Target, a Dabb family protein from Methylothermaceae: MKYWLLVSWLFFCGAAMAGDLERPGRVKHVVLIQLKNPEDLGRFMGLSKRLVKLPGVVRYSIGPTVPKEDERKEGFDVGVVVTLENRQALYDYLRHPRHQEIIEAMRPLVARIEVFDFVTH

Starting minibinder, 65 residues: EEEYYYGYYLGFDYDRDDGFTYSFSEDSLRAFIDFLAITDDDLDPEEEAAIERALERFRRELERR

Folding the sequences together gives this model.
Amino acid sequence: MKYWLLVSWLFFCGAAMAGDLERPGRVKHVVLIQLKNPEDLGRFMGLSKRLVKLPGVVRYSIGPTVPKEDERKEGFDVGVVVTLENRQALYDYLRHPRHQEIIEAMRPLVARIEVFDFVTH
Amino acid sequence: EEEYYYGYYLGFDYDRDDGFTYSFSEDSLRAFIDFLAITDDDLDPEEEAAIERALERFRRELERR
Repeated sequence: MKYWLLVSWLFFCGAAMAGDLERPGRVKHVVLIQLKNPEDLGRFMGLSKRLVKLPGVVRYSIGPTVPKEDERKEGFDVGVVVTLENRQALYDYLRHPRHQEIIEAMRPLVARIEVFDFVTH
Repeated sequence: EEEYYYGYYLGFDYDRDDGFTYSFSEDSLRAFIDFLAITDDDLDPEEEAAIERALERFRRELERR
């Protein structure tokens, strides 16, 4: 029956759509950092790398800030976005002993930090 | 509008499924070297491959000039 191949193709497409519809809400943990010395960017990035494989981390992005017309934001050097599985994963990430260890190592490099957490969907 | 980003750049993106992508520009080469010195004793083969890809992209960009 020729129509079974067409129907199979439709089921294949539908399975992909079903997978997307069931994705849980993820948390974006956004961090803006001003370094005491801009020359420490590489050191800061190296410490940041040690956080990315902690449980619950889906994605970790770090880079320099883009200059903006809002001068109140010109003081920040680094942007970080961490994508976590859900709100519980964010809580577990922030209190994880390794996270605490790395944050203490970063502290001497940091002049200012701002954090903004939100859910996507 | 991609012109906003061709100046100074240094960073990475880690995806749990796809691994690391490292990026740097000519102006950030020193900072990238500092990053490598910090992470040298904590690299696995996937991370080494990602670093090599970033260095090769940088080399090719220099050759185009």

The site comprises a helical stretch of the target, around Leu41 to Val52, and a strand running from Val58 to Pro64. The binder's first strand pairs with that strand, while its first helix and the following loop meet the helical stretch. All structures and outcomes here are computed, and none has been tested experimentally. Each mutant carries swaps in the binder and is compared with the incumbent, the best design so far.

## Mutant 1

Computed for Tyr9 to Phe, Gly11 to Ile and Tyr14 to Leu: much weaker binding. No reliable pose emerges. In the incumbent, Tyr9 rests on target Pro64, and Tyr14 covers target Val52 and Lys53 while pairing backbones with target Tyr60. Bulk at Gly11, which skims the target, may obstruct the strand pairing.

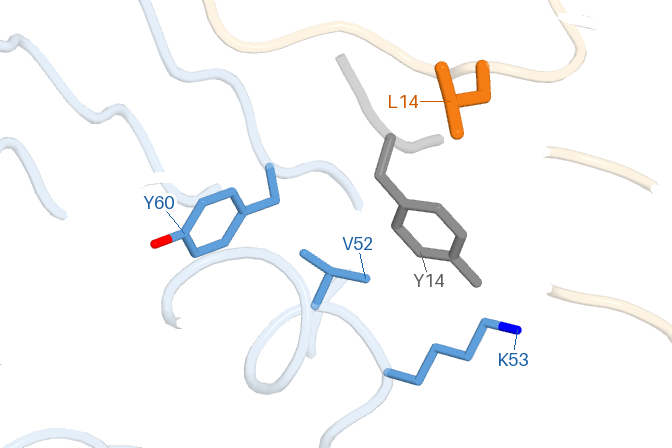
Tyr14 to Leu on the earlier pose, with the old side chain gray, the new orange, and target Val52, Lys53 and Tyr60 blue. In every panel, a dashed line is a polar contact in that particular model; some don't hold up in repeat predictions, and the text doesn't count them.

## Mutant 2

What Tyr9 to Pro and Ile38 to Glu produce is weaker predicted binding. Ile38 lies against target Arg43 and Gly46, whereas Glu38 finds no lasting partner, and Pro9 gives up target Pro64. The binder shifts and loses its packing on target Leu41 and Met45, which a new salt bridge apparently cannot offset.

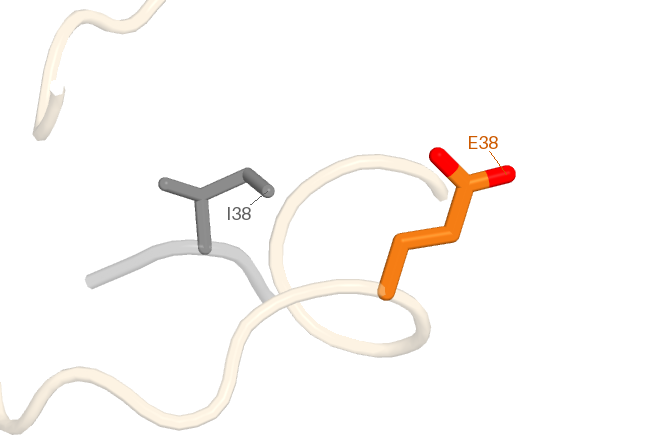
Ile38 to Glu, with the old binder laid onto the new pose.

## Mutant 3

In the presence of Leu10 to Gly, Ala31 to Ser and Asp42 to Tyr, predicted binding appears diminished. Ser31 reaches target Leu41, and Tyr42 gains target Lys49 and Arg50. However, glycine removes the side chain covering target Leu41 and Met45, and binder Tyr8 and Tyr9 lose contacts too, plausibly the greater cost.

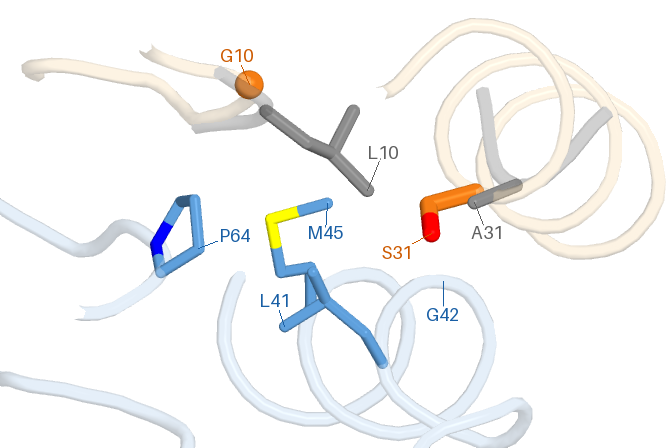
Leu10 to Gly and Ala31 to Ser, with target Leu41, Gly42, Met45 and Pro64.

## Mutant 4

The Leu10 to Ile, Arg16 to Asn and Glu47 to Met mutant will presumably bind much more weakly than the incumbent. It has no dependable pose. The swaps remove the charges that pair Arg16 with target Glu85 and Glu47 with target Lys49, and they reshape position 10. Their effects cannot be separated.

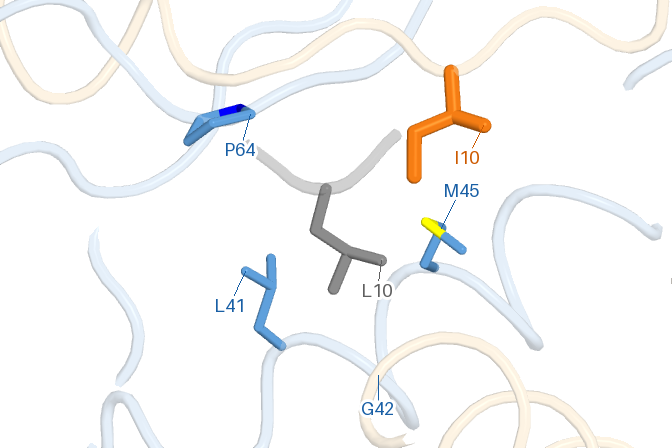
Leu10 to Ile on the earlier pose, with target Leu41, Gly42, Met45 and Pro64.

## Mutant 5

Computed for Phe35 to Tyr and Glu47 to Trp: weaker binding. Phe35 lies over target Gly42, Met45, Gly46 and Lys49, but Tyr35 keeps no stable contact as the binder moves. Its hydroxyl may fit poorly against this flat helix face. Trp47 merely brushes target Lys49, forfeiting the salt bridge.

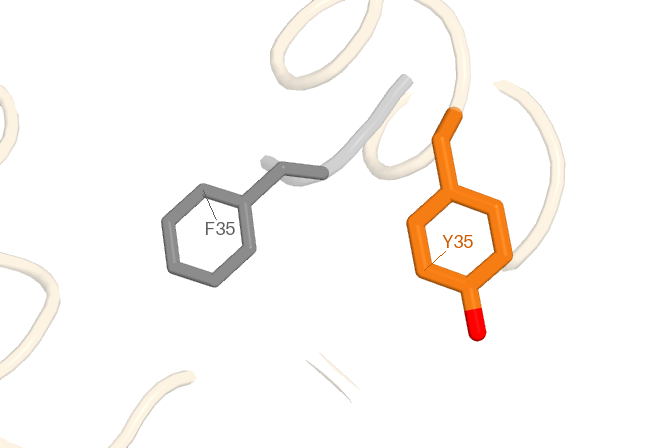
Phe35 to Tyr, with the old binder laid onto the new pose.

## Mutant 6

What Phe12 to Lys, Asp15 to Leu and Phe35 to Thr produce is far weaker predicted binding. The binder cannot be placed with confidence. Phe12 sits between the target's helix and strand, touching Met45, Val52, Tyr60 and Ile62 there. A charge in this hydrophobic patch is probably costly, although Thr35 also sacrifices nonpolar surface.

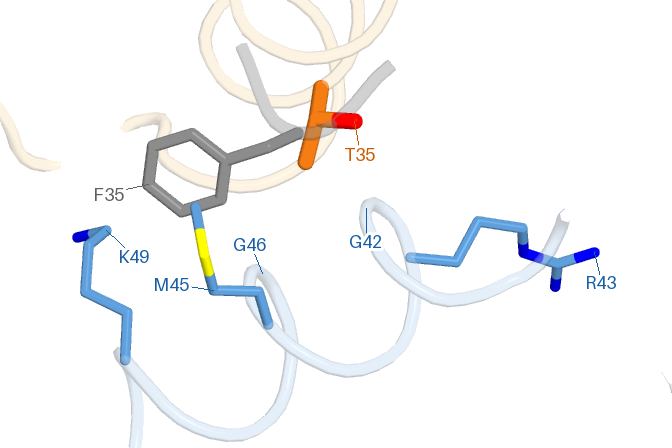
Phe35 to Thr on the earlier pose, with target Gly42, Met45, Gly46 and Lys49.

## Mutant 7

With Tyr8 to Gln and Asp15 to Asn, predicted binding appears diminished. Position 15 stays at the fringe of target Val58 and Arg59, though without its charge. The clearer change is in the loop: Tyr8 packs against target Leu41 and Pro64, while the polar Gln8 only grazes the proline.

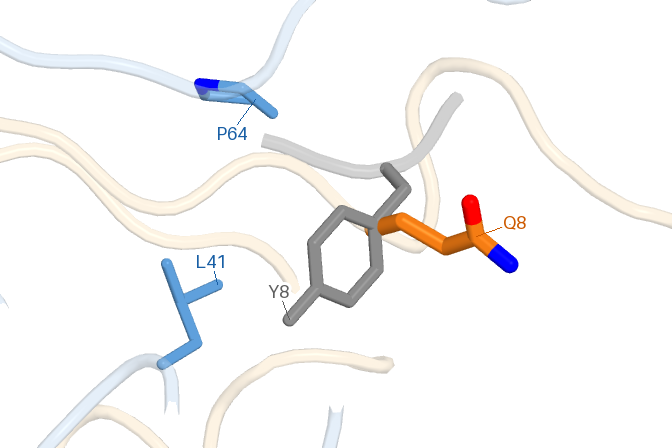
Tyr8 to Gln, with target Leu41 and Pro64.

## Mutant 8

The Glu2 to Pro, Tyr22 to Phe and Ile38 to Val mutant is expected to bind more weakly than the incumbent. Position 2 remains free, and Phe22 loses the tyrosine's contact with target Lys49. Val38 stays on the target helix, but nearby Thr39 disengages and Asp44 loses its salt bridge to target Lys53, suggesting a less favorable seat for this loop.

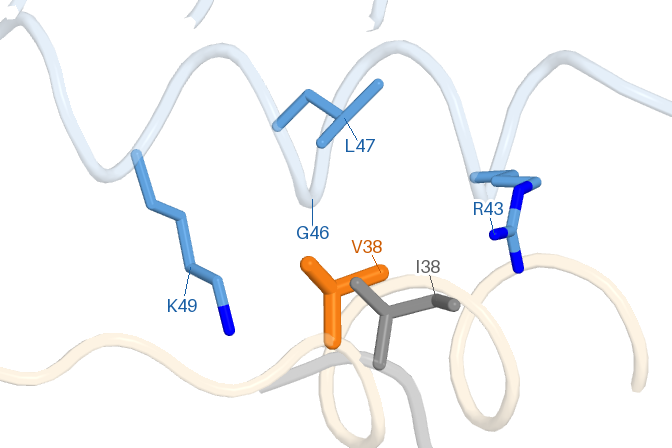
Ile38 to Val, with target Arg43, Gly46, Leu47 and Lys49.

## Mutant 9

Computed for Asp15 to Met, Phe35 to His and Leu43 to Phe: much weaker binding. No credible pose results. Asp15 and Leu43 are marginal contacts in the incumbent, so suspicion falls on the polar histidine facing target Gly42, Met45 and Gly46, though it is not tested alone.

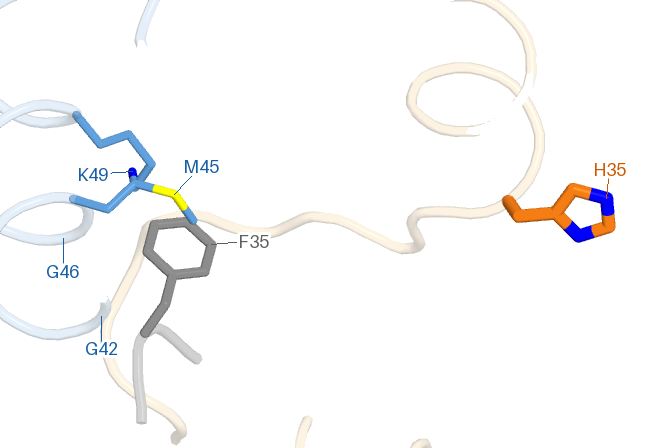
Phe35 to His on the earlier pose, with target Gly42, Met45, Gly46 and Lys49.

## Mutant 10

What Glu1 to Gln and Phe35 to Leu produce is tighter predicted binding. Position 1 has no lasting contact either way. Leu35 still covers target Gly42, Met45 and Gly46, though here not Lys49, while binder Tyr5, Asp34 and Ile38 gain target Pro67, Gly42 and Leu47, respectively. A compact nonpolar side chain may let the helices settle together, but neither swap is isolated. Both pass into the new incumbent.

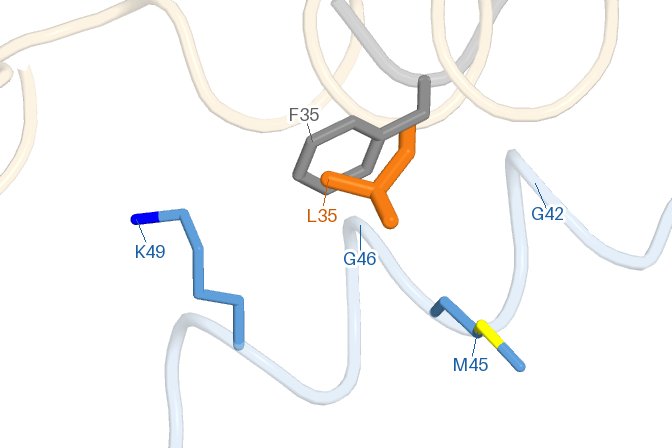
Phe35 to Leu, with target Gly42, Met45, Gly46 and Lys49.

## Mutant 11

In the presence of Tyr22 to Phe, Leu43 to Tyr and Arg53 to Ile, predicted binding appears enhanced. Phe22 keeps the packing on target Lys49, unlike in mutant 8, and neither Tyr43 nor Ile53 holds a steady target contact. The contacts do not explain the gain. This mutant becomes the incumbent, with all three swaps retained.

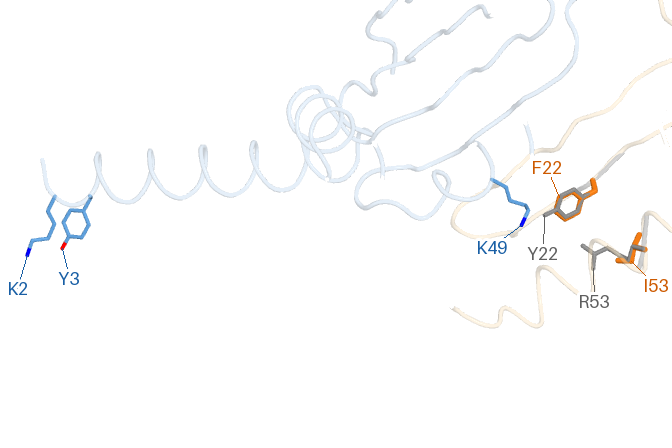
Tyr22 to Phe and Arg53 to Ile, with target Lys2, Tyr3 and Lys49.

## Mutant 12

The Tyr8 to Thr, Asp13 to Ser and Phe22 to Pro mutant will presumably bind far more weakly than the incumbent. Its placement is uncertain. Serine cannot reproduce the salt bridge from Asp13 to target Arg59, and the rings on target Leu41 and Lys49 are gone. Proline may also disrupt the binder's second strand.

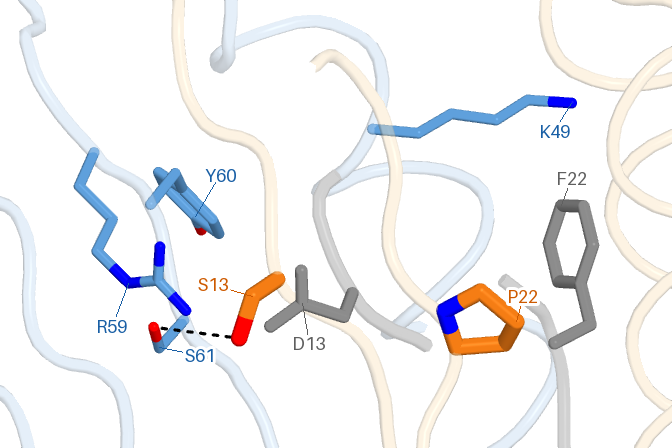
Asp13 to Ser and Phe22 to Pro, with target Lys49, Arg59, Tyr60 and Ser61.

## Mutant 13

Computed for Glu2 to Ala, Tyr8 to Phe and Leu10 to Gln: much weaker binding. Position 2 stays unengaged, Phe8 leaves target Leu41, and Gln10 only skims target Leu41 and Met45. The binder shifts, pulling Leu35 off target Gly42. As with Gly10, losing nonpolar cover at this position is a plausible cause.

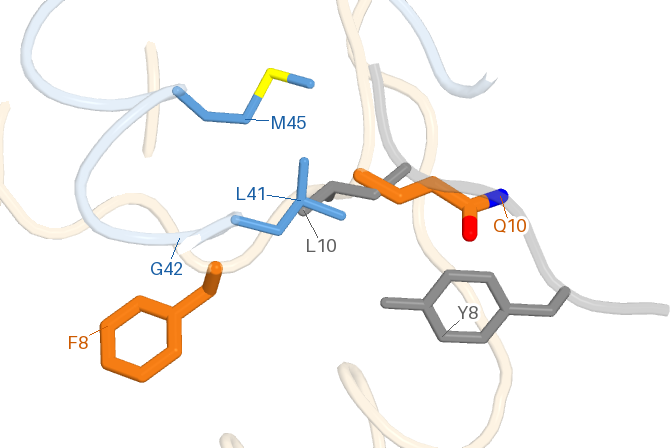
Leu10 to Gln and Tyr8 to Phe, with target Leu41, Gly42 and Met45.

## Mutant 14

What Phe22 to Tyr and Ala31 to Asn produce is far weaker predicted binding. No trustworthy pose is found. Tyr22 packs on target Lys49 in earlier incumbents, so Asn31 is the likelier culprit. Ala31 sits just beside target Gly42, where there may be little room for an amide.

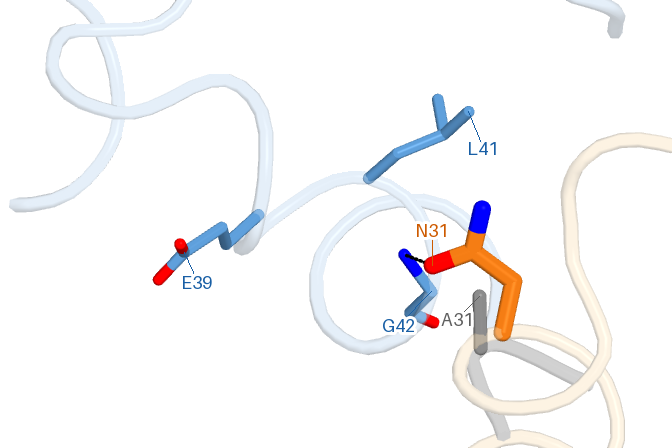
Ala31 to Asn, with target Glu39, Leu41 and Gly42.

## Mutant 15

With Glu3 to Pro, Tyr8 to Phe and Asp40 to Ser, predicted binding appears greatly diminished. The pose is unresolved. Glu3 has no regular partner in the incumbent, but Asp40 forms a salt bridge with target Arg50 that serine cannot. Removing the hydroxyl from Tyr8, beside target Leu41, may also contribute.

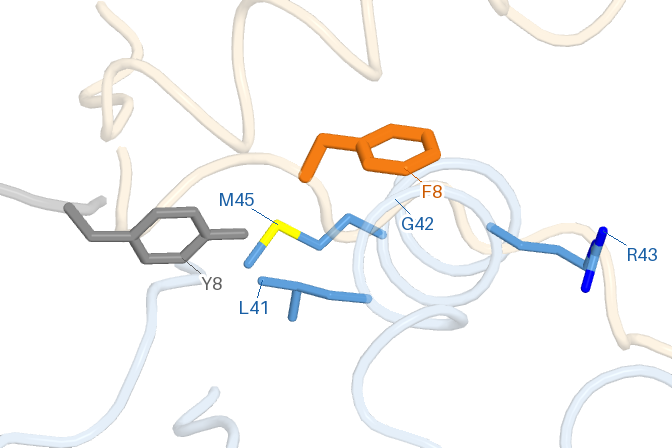
Tyr8 to Phe on the earlier pose, with target Leu41, Gly42, Arg43 and Met45.

## Mutant 16

The Phe20 to Tyr and Leu35 to Pro mutant is expected to bind much more weakly than the incumbent. Tyr20 keeps target Val52 but loses target Lys49. Pro35 abandons the target helix, perhaps by distorting its own, and the displaced binder no longer packs Tyr8 or Leu10 on target Leu41.

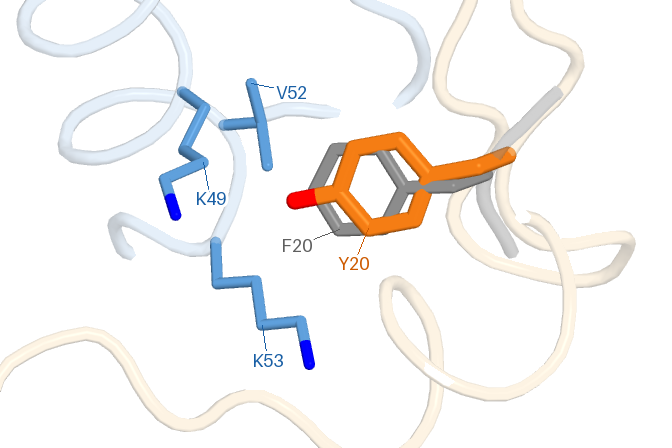
Phe20 to Tyr, with target Lys49, Val52 and Lys53.

## Final design and target preferences

The best design is mutant 11: QEEYYYGYYLGFDYDRDDGFTFSFSEDSLRAFIDLLAITDDDYDPEEEAAIEIALERFRRELERR

It differs from the start by Gln1, Phe22, Leu35, Tyr43 and Ile53. Its predicted binding is much stronger, and its interface is modelled with confidence.

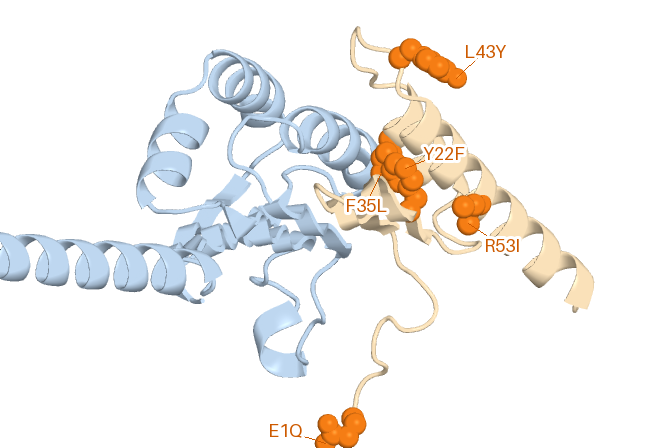
The final complex, with the target pale blue, the binder pale orange, and side chains that differ from the start as orange spheres.

Because every mutant combines swaps, preferences at single positions are inferences. The predictions favor a binder whose Phe12, Tyr14 and Arg16 pair backbones with target Ile62, Tyr60 and Val58, with the Phe12 ring lodged between helix and strand. They favor leucine at 10 over target Leu41 and Met45, tyrosines at 8 and 9 by target Leu41 and Pro64, and phenylalanines at 20 and 22 along target Lys49. Against target Gly42 and Gly46, they favor a small residue at 31, leucine at 35 and isoleucine at 38.

Around this core, acids at binder positions 13, 40, 44 and 47 complement target Arg59, Arg50, Lys53 and Lys49, respectively, and binder Arg16 meets target Glu85. The predictions disfavor removing the salt bridges at 13, 16, 40 or 47, placing polar side chains at 10, 12, 35 or 38, and introducing proline into the contacting strands or helix.